# Designing against CEPU-1: a pocket, a strand edge and two arginines

Target, Protein CEPU-1 from Trichonephila (the sequence may be one domain of it): MYCKKMEHALKRQQNFQVPFFAETASNLTVAEGRTATLPCVVENLGNYRLAWIHKDRHNLLTLHDQVITRNPRISIHHNNYRSWWLEIKDVKLEDSGHYMCQINTAPMISQTRHLEVVGNV

Starting binder, a minibinder of 80 residues: DSPKVPMQMYVKTEAKRKRLIEIYKELVAASKPGAVFEIKARRLVEDGKPFSKVIITATGISQDEFNKFVMELVDRLLSQ

A model of the two together, with the target as the first chain:
């Protein structure tokens, strides 16, 4: 039956379009006063939203291309909704912690990086 | 991984504060049984500019469910 066969093909195509992280997360170490750049590379983002969260402080930092936090040192950037990076300028020791890149799929997927800020000599 | 500490956010205007609380109430009403939410919204002033600090807590849901709740709330607020 044409309708059943076409329905199955459409379902498979939808499953192929599910977001996934294209790279594994690595931890970062950045000297105090420098800029930290935290990447998140996602394939097939589509209409899903990407968020950055400071996990230790439970602070929502960004939602998609919008900066939610009041921290003026934080910005969000992307290239064609695939390569994303959270930028933290003039990093301070208190910026250290776990940063989570999260996609609002069902179930949600996430990738966590540890940022360590070290003092300048 | 257990549900944790409050998620906090800031809104700049009374209109966005009111809209945030309206969306919050709608999402709470749609939440699964056993989920318990609390919202605290405090008016503050910084450099002569008023704003609101909003803190949302939840129990009886997972961290993922809570994060999804907060993301939906903010997404609706920003779509205004």
């Amino acid at each position: 039956m044409y309708c059943k066969k076409m329905e199955h093909a459409l379902k498979r195509q939808q499953n192929f379009q599910v977001p996934f992280f294209a790279e594994t997360a690595s931890n970062l170490t950045v000297a105090e006063g420098r800029t930290a750049t935290l990447p998140c590379v996602v394939e097939n983002l589509g209409n899903y939203r990407l968020a950055w969260i400071h996990k230790d402080r439970h602070n929502l930092l960004t939602l998609h291309d919008q900066v939610i936090t009041r921290n003026p040192r934080i910005s969000i950037h992307h290239n064609n909704y695939r390569s994303w990076w959270l930028e933290i300028k003039d990093v301070k020791l208190e910026d250290s912690g776990h940063y989570m890149c999260q996609i609002n799929t069902a179930p949600m997927i996430s990738q966590t990086r540890h940022l360590e800020v070290v003092g300048n000599v | 991984d257990s549900p944790k500490v409050p998620m906090q956010m800031y809104v700049k205007t009374e209109a966005k504060r009111k809209r945030l609380i309206e969306i919050y109430k709608e999402l709470v009403a749609a939440s699964k049984p056993g989920a318990v939410f609390e919202i605290k919204a405090r008016r503050l002033v910084e450099d002569g500019k008023p704003f609101s600090k909003v803190i949302i807590t939840a129990t009886g849901i997972s961290q993922d469910e809570f994060n999804k709740f907060v993301m939906e709330l903010v997404d609706r607020l920003l779509s205004q």

Structures and outcomes here are computed: each effect is a structure prediction model's judgement of the interface, and no experiment has confirmed any of it.

## The site

The target offers three kinds of surface. A greasy patch is formed by A51, I53, L60, L63 and M108. Polar groups surround it: H58 and N59 on a strand, with Q102 and N104 nearby. Two positive charges, R49 and R70, complete the picture.

The binder meets this surface mainly with strand 1 and helix 2. In the starting model, V5, M7 and Q8 lie along H58, N59 and L60. Y10 and F51 pack on R70, which also pairs with E46. On helix 2, M71 and V74 cover the greasy patch, D75 pairs with R49, N67 hydrogen-bonds to Q102, K68 packs on M108, and L78 rests on Q66.

## The arginines and the strand between them

The first variant carries D75L, on helix 2. D75 forms a salt bridge with the target's R49. With leucine, the modelled interaction gets weaker, and the working design stays unchanged. The model gives no reliable placement for L75, so no new contacts can be read. Leucine has no charge to offer R49, which probably accounts for the loss.

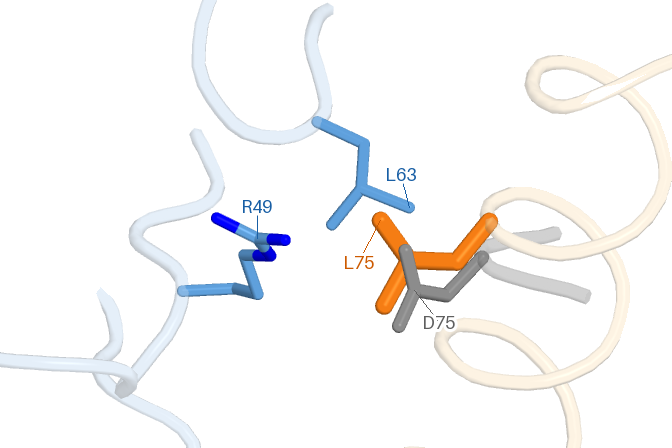
D75L beside target residues R49 and L63, with the old side chain in gray, the new one in orange and the target in blue. Each close-up shows one of several predicted models, with close polar atoms joined by dashes; only those that persist from model to model count as bonds in the text.

At the other arginine, Y10K replaces a strand 1 tyrosine that packs on R70. The modelled interaction gets weaker here too, and Y10 is kept. K10 has no dependable position in the prediction. A likely reason is that lysine brings a positive charge towards an arginine and gives up the aromatic ring.

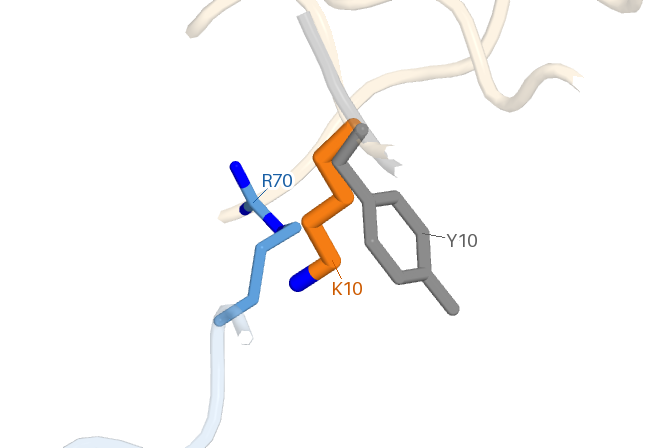
Y10K near target residue R70, with the variant laid onto the earlier design's pose.

One residue back, M9L changes a side chain with no steady target contact. The modelled interaction gets stronger, so L9 joins the working design. L9 now packs on the target's L60, and this added greasy contact plausibly helps.

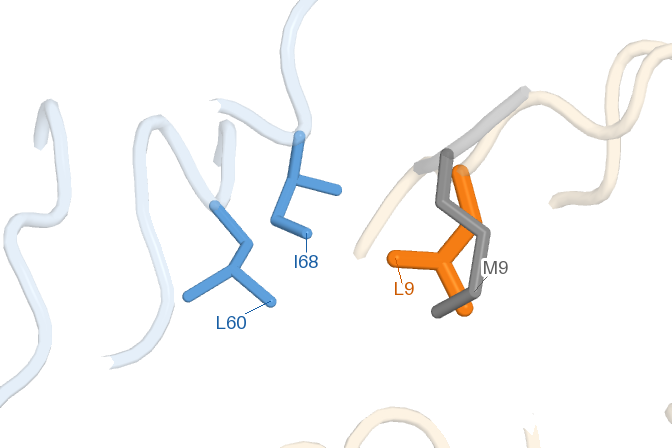
M9L beside target residues L60 and I68.

## The greasy pocket under helix 2

M71 sits on helix 2 and reaches R49, A51, L63 and N104 of the target. M71Y puts an aromatic ring with a hydroxyl there. The modelled interaction gets much weaker, and M71 remains. The predicted pose is too uncertain to show where Y71 goes; the bulkier, stiffer ring may simply suit this spot less well than flexible methionine.

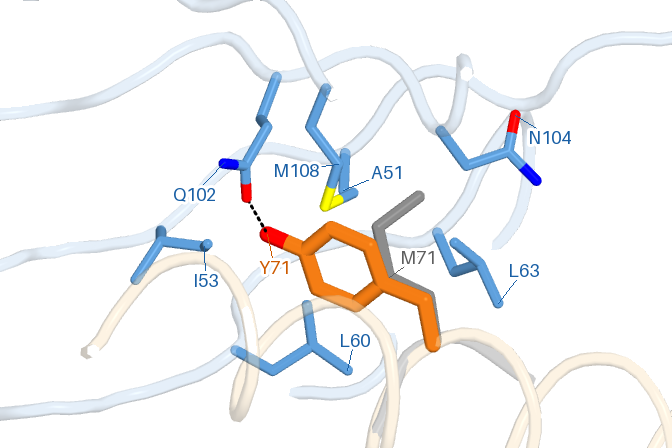
M71Y among target residues A51, I53, L60, L63, Q102, N104 and M108.

A turn further along the helix, V74Y replaces a small greasy residue that packs on L60, L63 and I68. The modelled interaction gets weaker, and V74 stays. Y74 still packs on the same three target residues, so the contacts don't explain the drop.

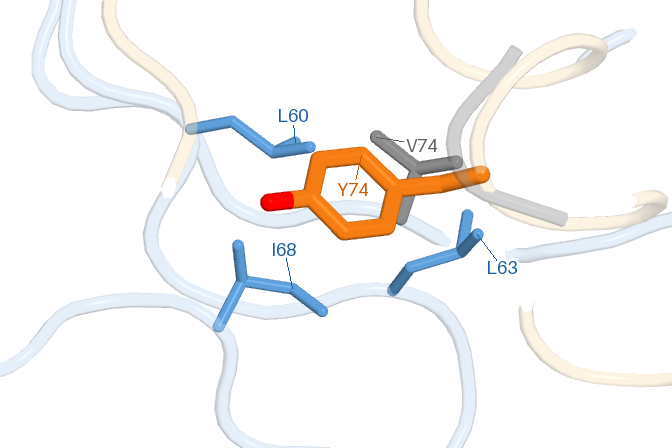
V74Y beside target residues L60, L63 and I68.

## The strand edge and R70

Q8L returns to strand 1, where Q8 is joined to the target's H58 by a hydrogen bond between the two backbones. The modelled interaction holds about level, and Q8 is kept. L8 makes only light contact with H58, N59 and L60. The glutamine side chain therefore seems to matter little here.

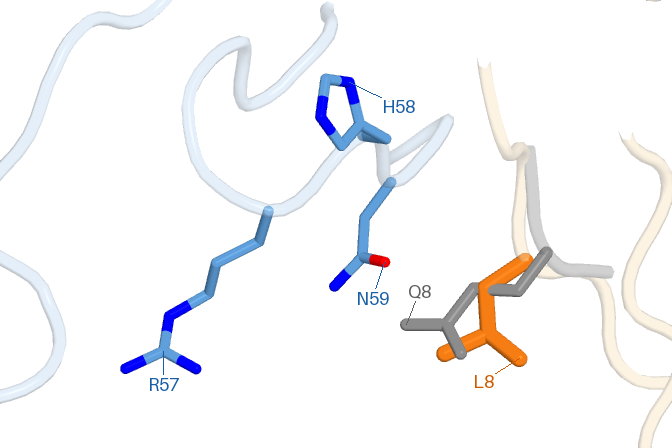
Q8L beside target residues R57, H58 and N59.

Y10F removes only the hydroxyl from the tyrosine packed on R70. The modelled interaction barely moves, and Y10 stays. F10 packs on R70 as well, which suggests that the ring matters more than the hydroxyl.

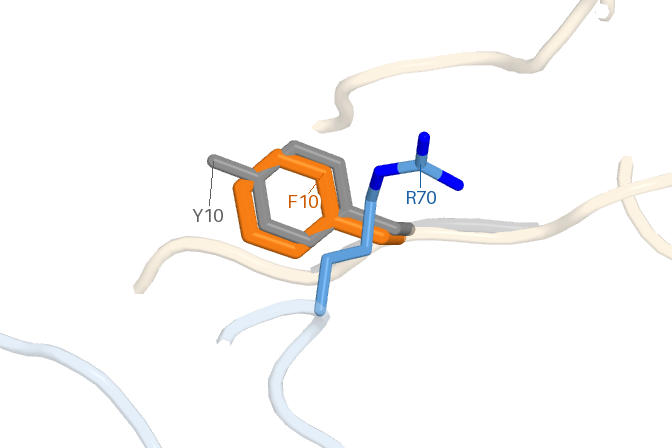
Y10F beside target residue R70.

## The helix face over M108

K68 packs on the target's M108 from helix 2. K68I swaps its charged chain for a branched, greasy one. The modelled interaction gets weaker, and K68 is retained. I68 packs on both N104 and M108, but elsewhere L9 loses its packing on L60 and D64 its hydrogen bond to Q102. Those losses may outweigh the local gain.

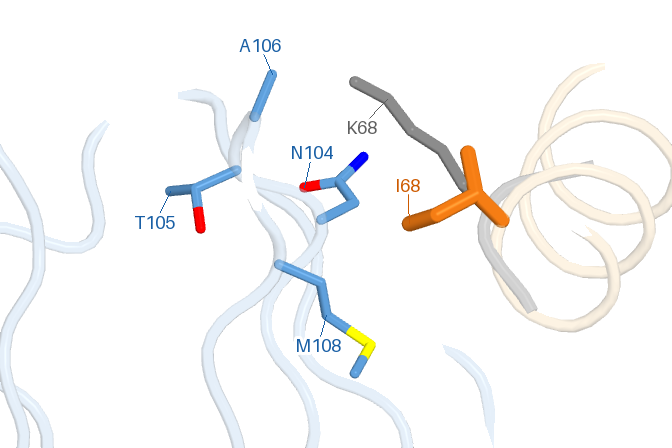
K68I beside target residues N104, T105, A106 and M108.

M71W places the largest side chain of all where M71 packs on R49, A51, L63 and N104. The modelled interaction gets much weaker, so the methionine is kept. W71 has no trustworthy placement; its bulk is a plausible problem.

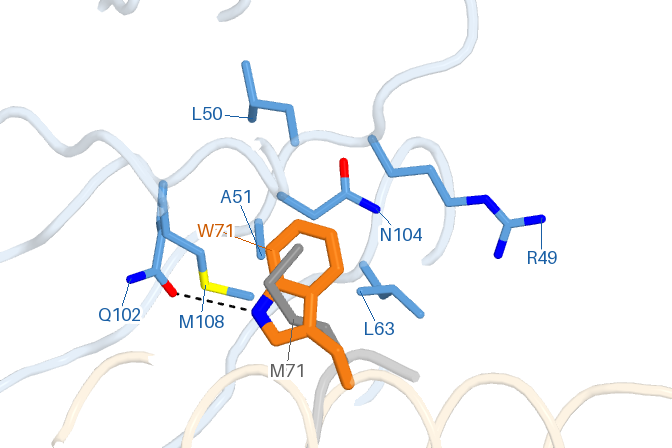
M71W among target residues R49, L50, A51, L63, Q102, N104 and M108.

M71N goes the other way, to a short, polar side chain at the same position. Again the modelled interaction gets much weaker, and M71 stays. N71 cannot be placed with confidence either. Asparagine probably supplies too little greasy surface for A51 and L63.

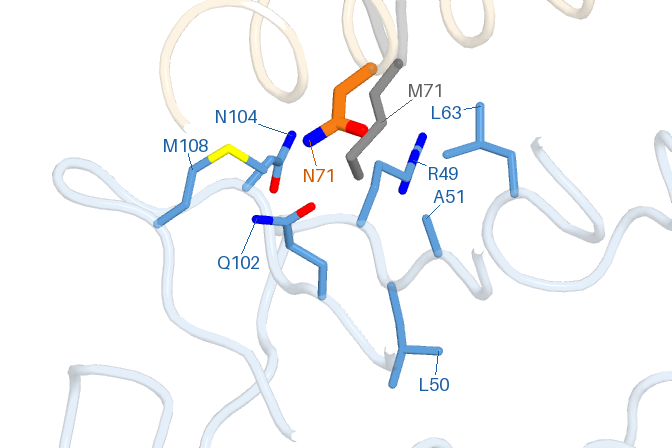
M71N among target residues R49, L50, A51, L63, Q102, N104 and M108, with the variant laid onto the earlier design's pose.

The next variant combines L9E, F51L, D64A and K68E. Before the change, L9 packs on L60, F51 on R70, and K68 on M108, while D64 hydrogen-bonds to Q102 and packs on M108. The modelled interaction gets much weaker, and none of the four is carried forward. No new contact can be trusted. The set removes greasy, aromatic and polar contacts together, so the blame cannot be divided among its members.

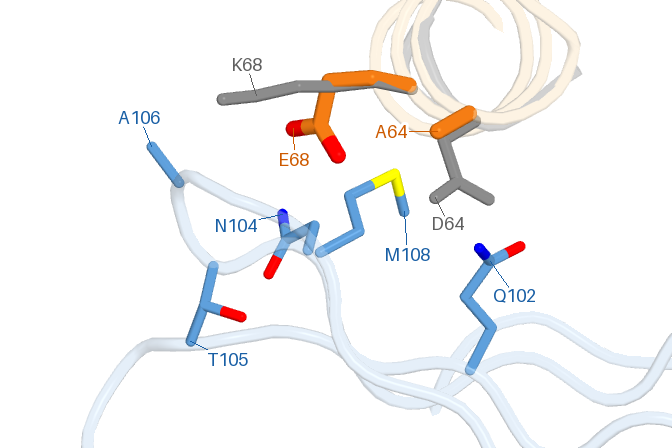
K68E and D64A near target residues Q102, N104, T105, A106 and M108, with the variant laid onto the earlier design's pose.

## R70 again, and changes around it

Y10K appears a second time, now with L9 rather than M9 beside it. Y10 still packs on R70. This time the modelled interaction is about unchanged, and Y10 stays in the working design. The predicted pose differs: K10 leaves R70, and its backbone hydrogen-bonds to Q66. Like charges may discourage lysine from settling on R70, while the shifted pose could compensate.

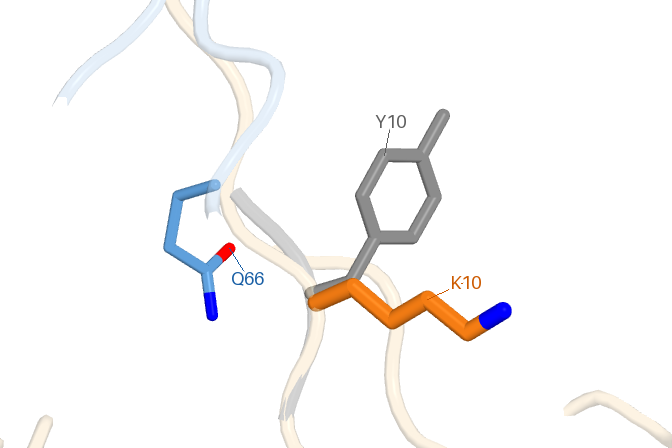
Y10K near target residue Q66, with the old binder laid onto the new pose.

Another four-part variant brings Q8L, K12E, V45E and K68F. Q8 has its backbone link to H58 and K68 packs on M108; K12 and V45 have no steady target contact. The modelled interaction gets stronger, and all four mutations enter the working design. E12 forms a salt bridge with R70, and F68 packs on N104 and M108. L8 touches its neighbours only lightly, and E45 reaches nothing on the target. The new charge pair and the aromatic packing are plausible contributors, but the variant cannot separate them.

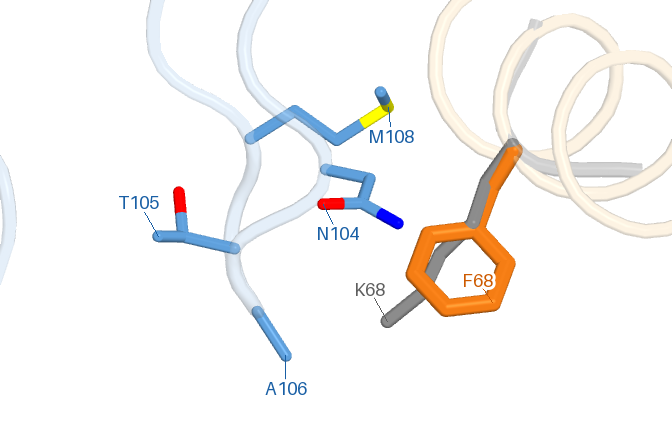
K68F beside target residues N104, T105, A106 and M108.

## The pocket and its charged neighbour

M71Y is now made in this changed background, where M71 keeps its contacts with R49, A51, L63 and N104. The modelled interaction gets weaker, and M71 stays. Y71 has a readable position this time: it packs on A51, I53, L60, L63 and M108 and hydrogen-bonds to Q102. Yet D75 loses its packing on R49 and L63, perhaps because the larger ring disturbs its neighbour.

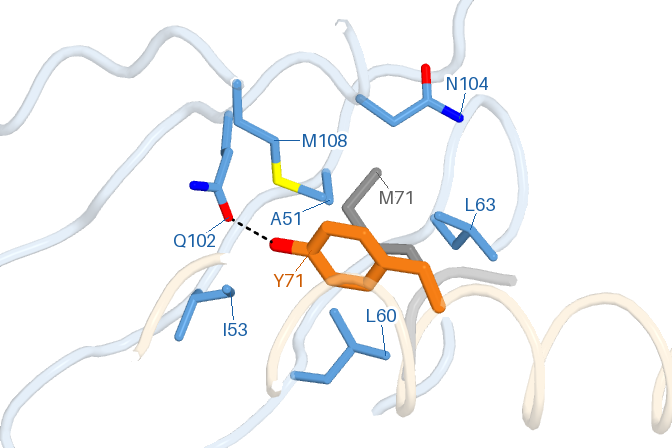
M71Y among target residues A51, I53, L60, L63, Q102, N104 and M108.

D75R reverses the charge at the residue that packs on R49 and L63 and holds a salt bridge with R49. The modelled interaction gets much weaker, and D75 is kept. R75 only grazes L63, and D64 loses its hydrogen bond to Q102. Two positive charges facing each other at R49 likely repel.

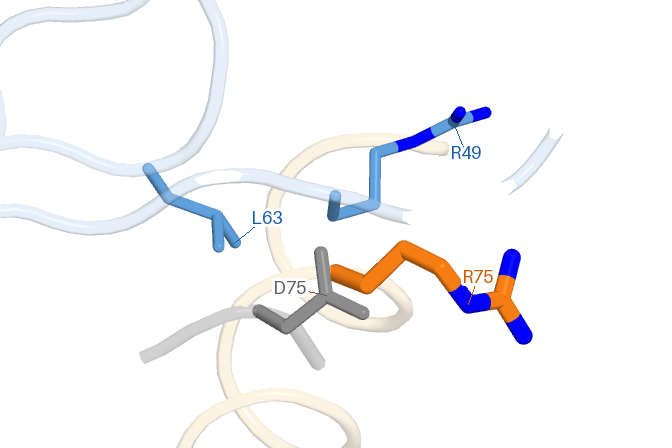
D75R beside target residues R49 and L63.

## Along strand 1

P6T changes a strand 1 proline that makes only slight contact with the target's H58. The modelled interaction gets much stronger, and T6 joins the working design. T6 packs on H58, M7 reaches I53, and L8 packs on N59 and gains a backbone-to-backbone hydrogen bond with L60. In exchange, V5 loses H58 and L9 loses its packing on L60. Proline fits poorly within strands, so removing it may let this one pair better with the target.

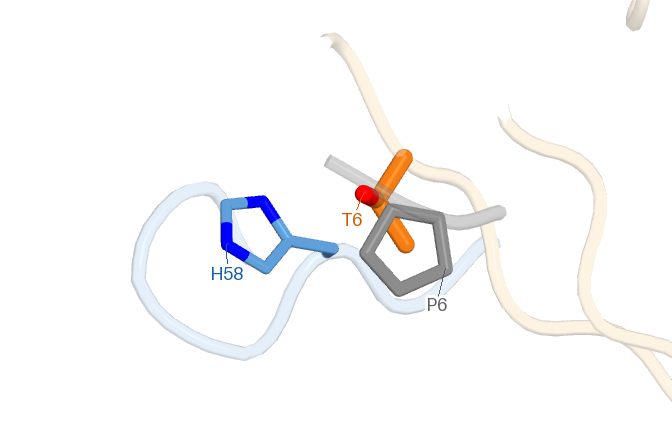
P6T beside target residue H58.

F51Y, on strand 3, adds a hydroxyl to the ring packed on R70. The modelled interaction stays about the same, and F51 is kept. Y51 also packs on R70, in keeping with an aromatic ring being the useful feature.

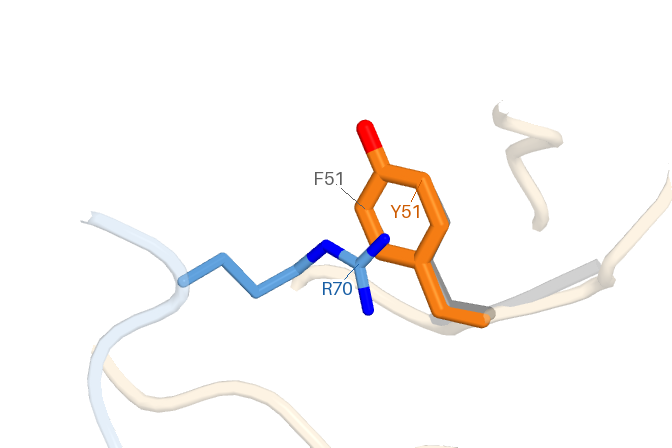
F51Y beside target residue R70.

K18E lies on helix 1, away from the target. The modelled interaction is essentially unaffected, and K18 stays. Neither side chain has a steady target contact, which fits the flat result.

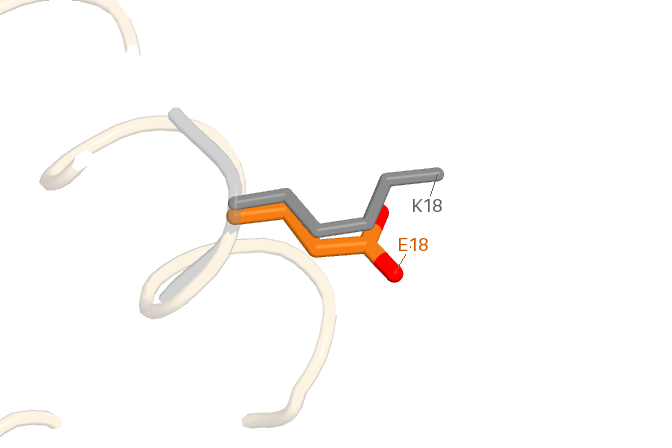
K18E on helix 1, with no target residue close enough to be drawn.

L9V trims a leucine that now only brushes L60 and I68. The modelled interaction shows no clear change, and L9 is kept. V9 packs on L60, while L8 trades its packing on N59 for H58. These small exchanges may cancel.

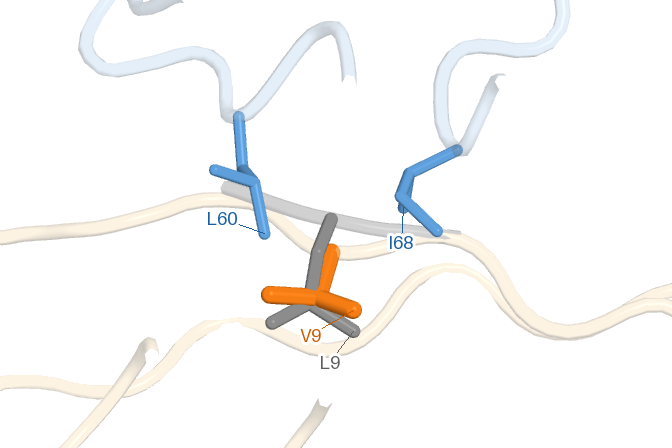
L9V beside target residues L60 and I68, with the old binder laid onto the new pose.

## The resulting interface

The best design overall is the working design that gained T6. It also carries L8, L9, E12, E45 and F68, and its modelled interaction is much stronger than the starting design's.

Final binder: DSPKVTMLLYVETEAKRKRLIEIYKELVAASKPGAVFEIKARRLEEDGKPFSKVIITATGISQDEFNFFVMELVDRLLSQ

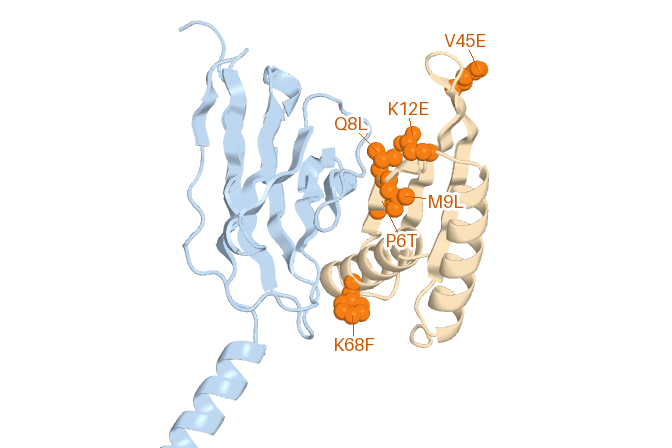
The whole final complex, with the target in pale blue, the binder in pale orange and the side chains that differ from the start as orange spheres.

## What this target wants from a binder

The predictions favor a flexible, greasy side chain at position 71, over A51 and L63. Methionine outperforms tyrosine, tryptophan and asparagine there, so avoid both bulky rings and short polar groups. Keep position 74 compact: valine is favored over tyrosine, though the contacts don't show why.

R49 calls for a negative charge. Aspartate at position 75 is favored over neutral leucine and positive arginine. Around R70, aromatic rings at positions 10 and 51 serve well, with or without a hydroxyl. Lysine at 10 is never better than tyrosine, and its effect depends on the background. E46 and E12 both pair with R70, but E46 is never varied and E12 arrives only in a group.

On strand 1, threonine is strongly favored over proline at position 6. Leucine is favored over methionine at position 9, where valine does about as well. Position 8 tolerates leucine or glutamine, probably because its main link runs through the backbone.

Over N104 and M108, phenylalanine at position 68 is promising but unproven alone; isoleucine is disfavored in the earlier background. N67 and D64 both hydrogen-bond to Q102 in the final model and are sensible to preserve, although neither is tested by itself.